Side-chain changes in a minibinder against mouse NHL-repeat-containing protein 4

The target is NHL-repeat-containing protein 4 from Mus musculus, represented by a sequence that may cover only one domain: MLGPTWEPLAPTSMLGLEGPCWVGPGPDGGFAVSEEFGDVQLFGSAHQPLGSLGTLTGHNFGHPAGVCSDAEGSIIVADEQRHQVTLFPRVGPPICLQLEGLKRPLGMACAPQGQLVVADAGDNCIKLYQYLGEMA

Its binding site spans several strands and their adjoining loops. The starting binder is a 70-residue miniprotein that meets this surface with the second and third of its three helices: MKDWKKMYEKFLKEEGMKKPSFEASLKFLDKEMAKLKKQLKNSKDIDEQWDLLEDMSNLQEWFLREAAKN

Modelled complex:
């Protein structure tokens, strides 16, 4: 078969970002980029592609939105269509976070001491959750 | 690096909004993200594309901080 591990050259080395929605810090100093009807693409600190969360984990996104990473190297992604926030650890399967009262998560940021800041467009406010143990 | 605070203050005046709100900051975010997404789609320069992703990231971080003031 065919020799081509070679694919058609995309116009950029970022290779096929399709409708980027949110760009958040990835683990180890890179970026995580959510795509409107697809996946979350990962890039390293030297701008090198690292794959996508859907491909790496088998997770099926609806409409991924806000993305961030924490000090443990986990990536956290909001999904507007599925009304879910999912944690993707460095090792192991994705974990759906149980965030009470969350209506329509958009933007997110990881805050110190295991906290997660969520912009909720369903309630038009910022919500703060403790997603890791409070013994920090 | 863009000064999102100054651009937002101008946006509020142009829209006739007297006070910031979550809704105002989200509307500003949507407007400026649409511009950046269009620039990214049209860009053929890898360094420019990275600068645009960085601008998008910085805008979104600014949005979260601004929205938290409400």
């Amino acid at each position: 078969m065919l020799g081509p591990t070679w694919e058609p050259l995309a116009p950029t080395s970022m290779l096929g970002l399709e409708g980027p929605c949110w760009v958040g810090p990835g683990p180890d100093g890179g970026f995580a980029v959510s795509e409107e009807f697809g996946d979350v693409q990962l890039f390293g600190s030297a701008h090198q592609p690292l794959g996508s969360l859907g491909t790496l984990t088998g997770h099926n996104f609806g409409h991924p939105a806000g993305v961030c990473s924490d000090a443990e190297g986990s990536i956290i992604v909001a999904d507007e269509q599925r009304h879910q926030v999912t944690l993707f650890p460095r090792v192991g399967p994705p974990i759906c976070l149980q965030l009470e009262g969350l209506k329509r998560p958009l933007g997110m940021a990881c805050a110190p001491q295991g906290q997660l800041v969520v912009a909720d467009a369903g309630d038009n406010c910022i919500k703060l959750y403790q997603y890791l143990g409070e013994m920090a | 690096m863009k000064d999102w605070k100054k651009m937002y203050e101008k946006f509020l005046k142009e829209e006739g909004m007297k006070k910031p709100s979550f809704e105002a900051s989200l509307k500003f975010l949507d407007k400026e993200m649409a511009k950046l997404k269009k620039q990214l789609k049209n860009s053929k320069d890898i360094d420019e594309q990275w600068d645009l992703l960085e601008d998008m990231s910085n805008l979104q971080e600014w949005f979260l901080r601004e929205a938290a003031k409400n």

All structures here are computed, and every statement about binding is a prediction drawn from a modelled interface rather than a measurement. Each round alters the best design so far, called the template, and its changes are kept only if they improve on it.

The first round changes Ser57 to Ala and Gln60 to Asn in helix 3. Ser57 rests on target Val23 and Phe31, while Gln60 lies against target Trp22 and hydrogen-bonds to the backbone of Cys21 and Val23. With both in place, the binder is predicted to roughly match the template. Ala57 loses target Phe31, and the shorter Asn60 loses the Cys21 bond, although new contacts from helix 2 may compensate.

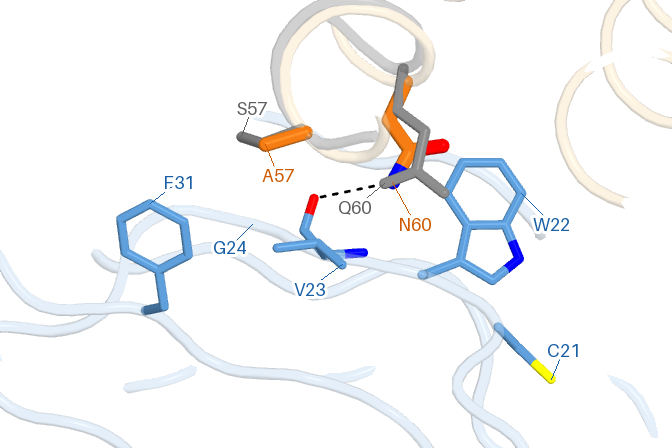
Gln60 to Asn and Ser57 to Ala near target Cys21, Trp22, Val23 and Phe31, with old side chains gray, new ones orange and target residues blue. Each close-up shows one of several predicted models, with close polar atoms joined by dashes; the description keeps to bonds found in a majority of the models.

Round 2 changes Leu64 to Trp, where helix 3 covers target Gly107, Met108 and Ala109. Compared with the template, this produces far looser predicted binding. The indole also reaches target Trp22, Val117, Val118, Ala119 and Ile126, but binder Phe22 and Glu23 lose contacts. The ring is probably too large to fit without displacing its neighbours.

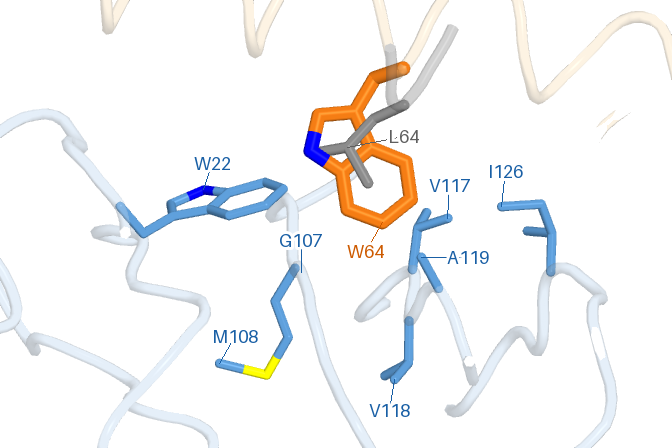
Leu64 to Trp among target Trp22, Gly107, Met108 and Ile126.

Round 3 combines Glu23 to His, Trp50 to Tyr, Gln60 to Ile and Phe63 to Leu. On the target, Glu23 hydrogen-bonds to Asn124, Trp50 meets Phe31, Phe43 and His47, Gln60 bonds to backbone, and Phe63 covers Trp22 and Ala119. With these installed, the design is expected to prove an inferior binder. Tyr50 keeps its aromatic partners, but His23 only grazes the target, Ile60 has no side-chain hydrogen bonds, and Leu63 loses steady contact. Any of these losses could contribute.

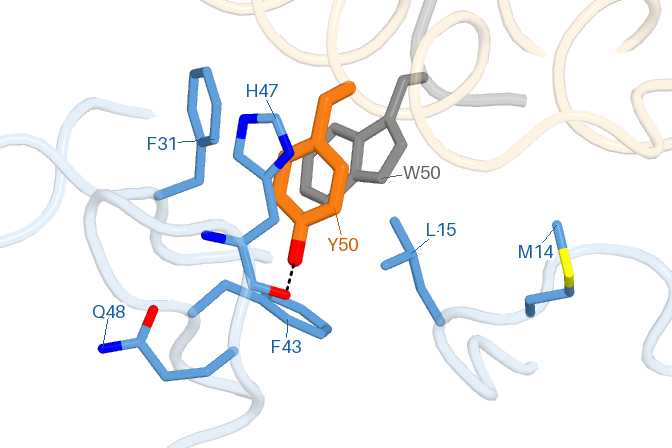
Trp50 to Tyr beside target Leu15, Phe31, Phe43 and His47.

Round 4 changes Met56 to Trp, at a helix 3 position resting on target Pro20 and Val23. This makes modelled binding essentially no different. Trp56 adds target Cys21, but binder Gln60 loses its bond to that residue, so gain and loss may cancel.

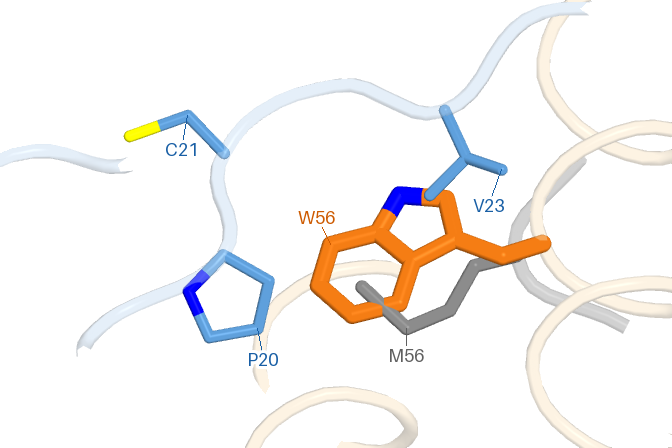
Met56 to Trp beside target Pro20, Cys21 and Val23.

Round 5 introduces Ser21 to Ala, Ile46 to Glu, Phe63 to Leu and Leu64 to Ile. Ser21, in a loop, has no steady partner, Ile46 touches target Ser13 and Met14, and Phe63 and Leu64 cover the patch around target Trp22 and Met108. So altered, the binder is predicted to underperform the template. Ile64 retains its contacts, but Glu46 only skims the surface and Leu63 again disengages. The recurrence suggests that the aromatic ring matters, though neither round isolates it.

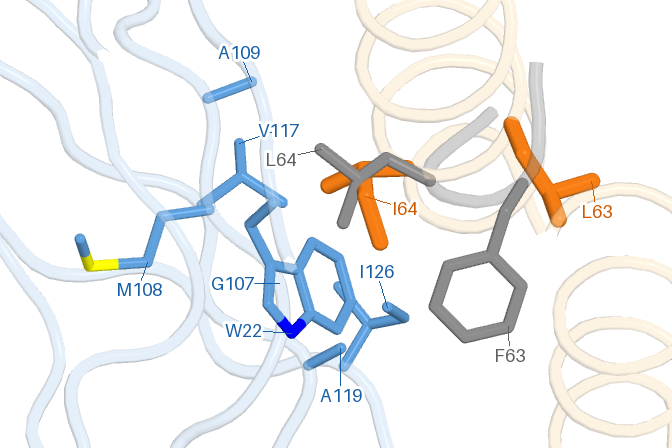
Leu64 to Ile and Phe63 to Leu near target Trp22, Met108 and Ala119.

Round 6 makes the changes Met7 to Glu, Leu26 to Met, Ile46 to Glu and Asp55 to Glu. Only Leu26, on target Leu106, and Ile46, on target Ser13 and Met14, start with steady contacts. The set produces about the same computed binding as the template. Met26 and Glu46 touch the target only lightly, which suggests that the original contacts are modest contributors.

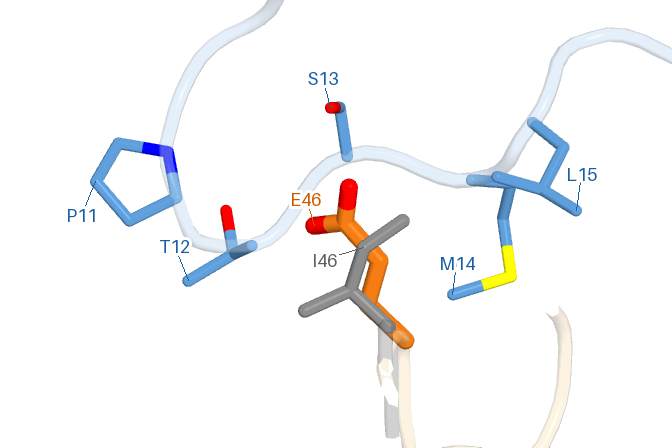
Ile46 to Glu beside the target stretch from Pro11 to Leu15.

Round 7 pairs Trp50 to Lys with Glu54 to Leu. Both original residues touch target Phe31, and Trp50 also meets Phe43 and hydrogen-bonds to His47. With the pair installed, the design is expected to be a roughly equivalent binder. Lys50 keeps only target His47, and Leu54 has no steady partner. The tryptophan apparently contributes less than its broad contact implies.

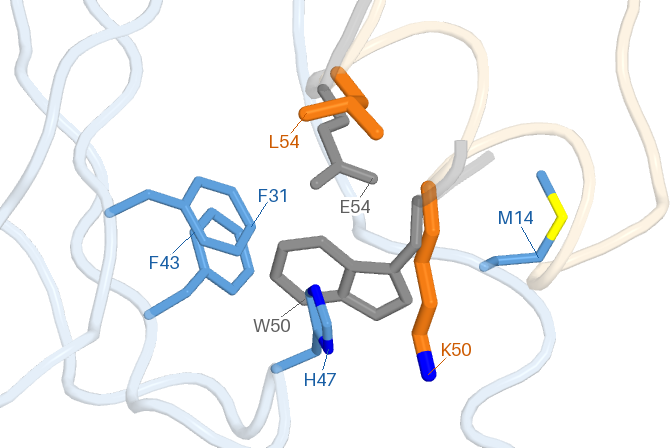
Trp50 to Lys and Glu54 to Leu near target Phe31, Phe43 and His47.

Round 8 changes Leu26 to Met and Gln60 to Tyr, replacing the contact with target Leu106 and the amide bonded to target Cys21 and Val23. Together they make predicted binding weaker. Met26 shifts to target Ala121, while Tyr60 keeps the Cys21 bond but not the one to Val23. Since Met26 is tolerated in round 6, the bulky tyrosine is the likelier cause.

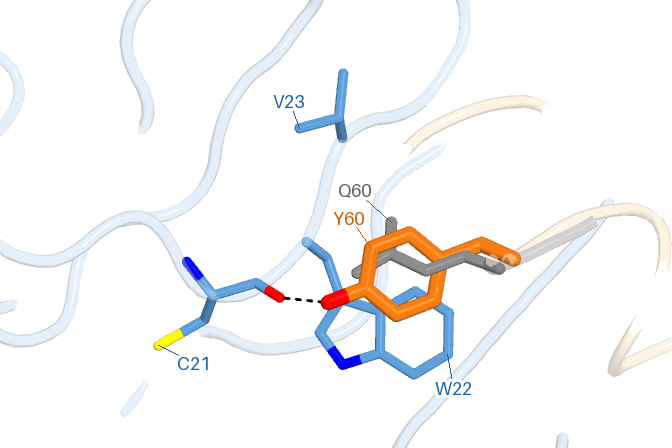
Gln60 to Tyr beside target Cys21, Trp22 and Val23.

Round 9 changes Leu40 to Phe in helix 2, where the leucine only brushes target Pro20. With Phe40 in place, the binder is predicted to outperform the template, and replaces it. The ring lies against target Leu15, Leu17 and Pro20, and binder Leu53 also gains Pro20. The larger side chain probably buries a nonpolar loop surface that leucine scarcely reaches.

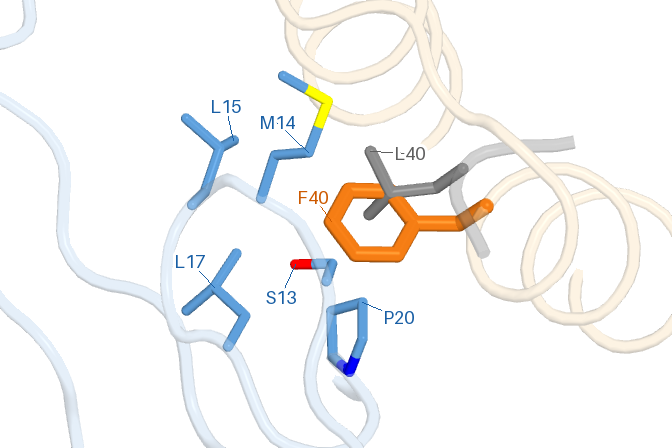
Leu40 to Phe beside target Leu15, Leu17 and Pro20.

Round 10 combines Lys5 to Gly, Asp45 to Ser, Asn58 to Asp and Gln60 to Asn. Only Gln60 engages the target steadily, at Cys21, Trp22 and Val23. Relative to the template, these produce looser modelled binding. Asn60 again lacks the bond to target Cys21. Because that loss is tolerated in round 1, other changes may share the cost, perhaps through glycine destabilising helix 1.

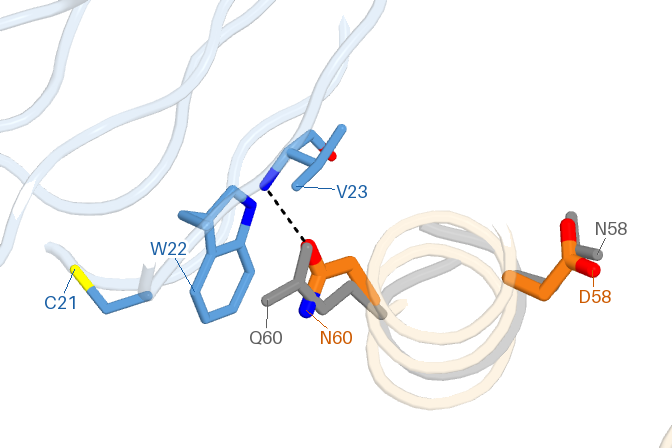
Gln60 to Asn and Asn58 to Asp, with target Cys21, Trp22 and Val23.

Round 11 changes Trp50 to Ser, removing a ring that now contacts target Leu15, Phe31, Phe43 and His47. The design is expected to prove about as good a binder as the template. Ser50 merely grazes target Leu15 and His47, while binder Gln49 gains a hydrogen bond to the backbone of target Met14. This single change supports the inference that the ring is dispensable.

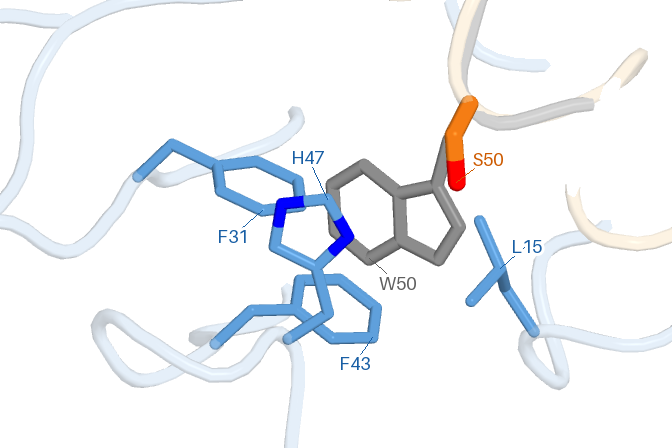
Trp50 to Ser near target Leu15, Phe31, Phe43 and His47.

Round 12 introduces Glu23 to Lys, Glu54 to Met, Ser57 to Met and Glu61 to Ser. In the template, Glu23 hydrogen-bonds to target Asn124 and Ser57 touches target Val23, while the others lack steady partners. The changes make predicted binding slightly stronger, and all four enter the template. Lys23 touches target Asn124 without the bond, Met54 reaches target Phe31, and Met57 spans target Val23, Gly24 and Phe31. Flexible methionines plausibly suit this nonpolar strand surface, although removing negative charge may also help.

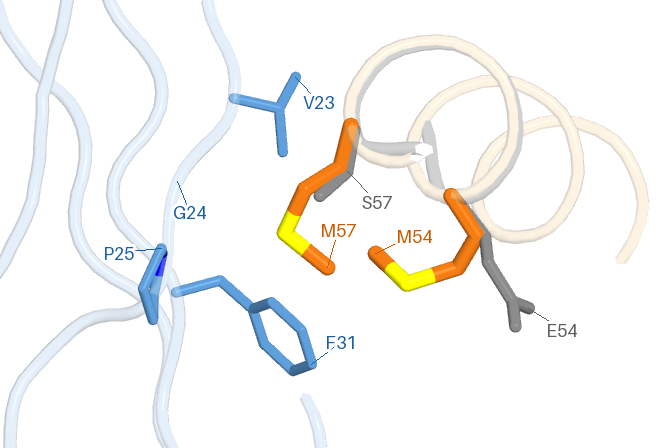
Ser57 to Met and Glu54 to Met near target Val23, Gly24, Pro25 and Phe31.

Round 13 changes Asp30 to Arg, Lys35 to Ile and Lys37 to Arg in helix 2, along with Met54 to Glu. Lys37 brushes target Pro20 and Cys21, Met54 rests on target Phe31, and the others have no steady contact. With these in place, the binder roughly matches the template in the prediction. Arg37 hydrogen-bonds to the backbone of target Pro20 and Cys21, a gain perhaps offset by Arg30 approaching the like-charged target Arg104 and by reduced packing at position 54.

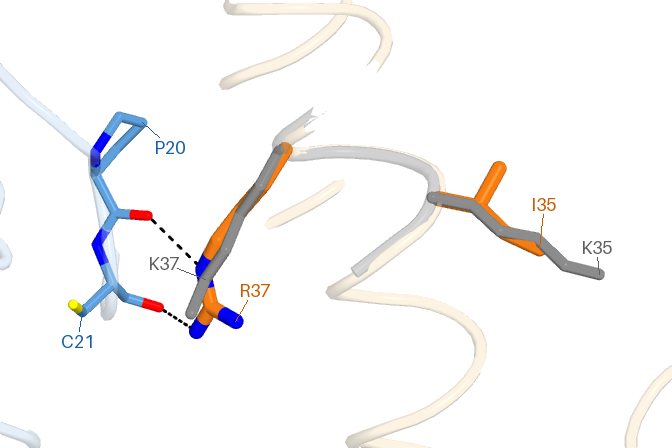
Lys37 to Arg and Lys35 to Ile, with target Pro20 and Cys21.

Round 14 combines Met17 to Ile, Asp30 to Arg, Asp45 to Ser and Met54 to Glu. Only Met54 starts with a steady partner, target Phe31. The combination produces computed binding comparable to the template's. Arg30 again nears target Arg104, Ser45 skims target Met14, and Glu54 disengages. Any penalties appear small or balanced by the other changes.

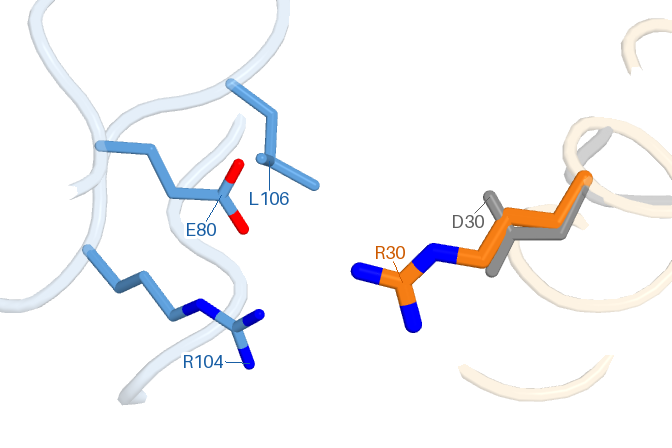
Asp30 to Arg near target Glu80, Arg104 and Leu106.

Round 15 changes Met17 to Ile in a loop and Asn58 to Asp in helix 3, where neither original residue steadily touches the target. With both installed, the design is expected to be a slightly superior binder, and it becomes the template. The new side chains also lack steady partners, so the contacts do not explain the gain.

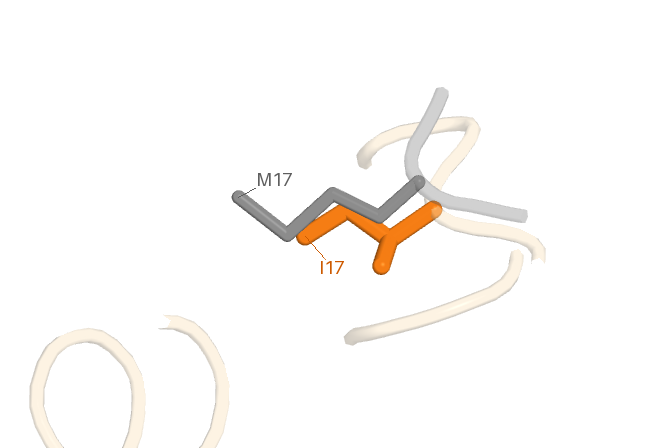
Met17 to Ile, with no target residue near enough to be drawn.

Round 16 introduces Leu26 to Phe, Met33 to Leu, Trp50 to Leu and Leu53 to Tyr. On the target, Leu26 touches Leu106, Met33 grazes Cys21, Trp50 covers the patch around Phe31, and Leu53 rests on Leu17 and Pro20. These changes make predicted binding far weaker. Phe26 keeps its partner, but Tyr53 moves to target Val23 and Phe31 and bonds to the Gly24 backbone, while binder Phe40 loses target Pro20 and Met54 loses target Phe31. Since position 50 tolerates smaller residues, disruption by Tyr53 is a plausible cause, though it is not isolated.

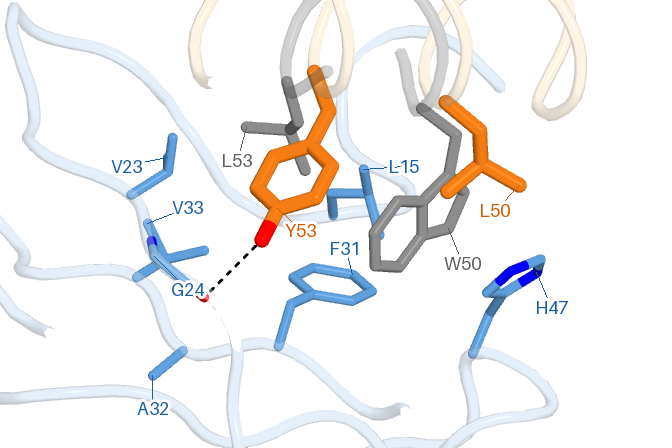
Leu53 to Tyr and Trp50 to Leu near target Val23, Gly24, Phe31 and His47.

The best design is that of round 15, which is predicted to bind far better than the starting one, through a confidently modelled interface. It carries Met17 to Ile, Glu23 to Lys, Leu40 to Phe, Glu54 to Met, Ser57 to Met, Asn58 to Asp and Glu61 to Ser: MKDWKKMYEKFLKEEGIKKPSFKASLKFLDKEMAKLKKQFKNSKDIDEQWDLLMDMMDLQSWFLREAAKN

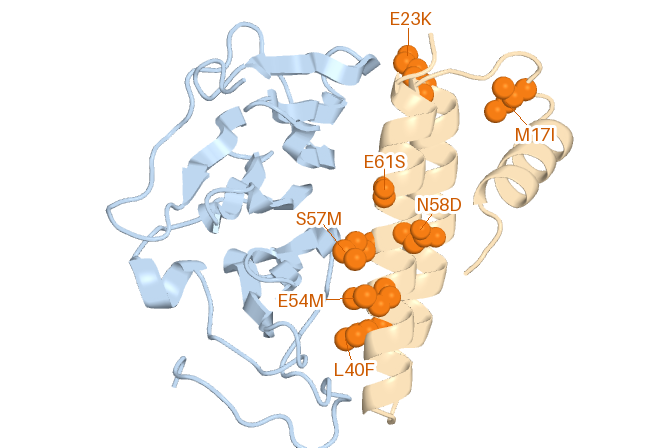
The final complex, with the target pale blue, the binder pale orange and side chains that differ from the start as orange spheres.

The predictions favor a largely nonpolar binder face with side chains sized to each part of the site. The clearest preference is for phenylalanine at binder position 40, beside Leu53, over target Leu17 and Pro20. Leucine suits position 64 over target Gly107 and Met108. Grouped changes more tentatively support an aromatic ring at 63 against target Trp22, an amide at 60 that bonds to the target backbone, and methionines at 54 and 57 near target Phe31. Binder Phe22, Leu29 and Ala67 also line the interface but are never varied, whereas positions 46, 50 and 56 tolerate some substitution. The predictions argue against tryptophan at 64 and, less certainly, against tyrosine at 53, isoleucine or tyrosine at 60, and leucine at 63. They favor added bulk where it reaches uncovered nonpolar surface while leaving the main neighbouring contacts in place.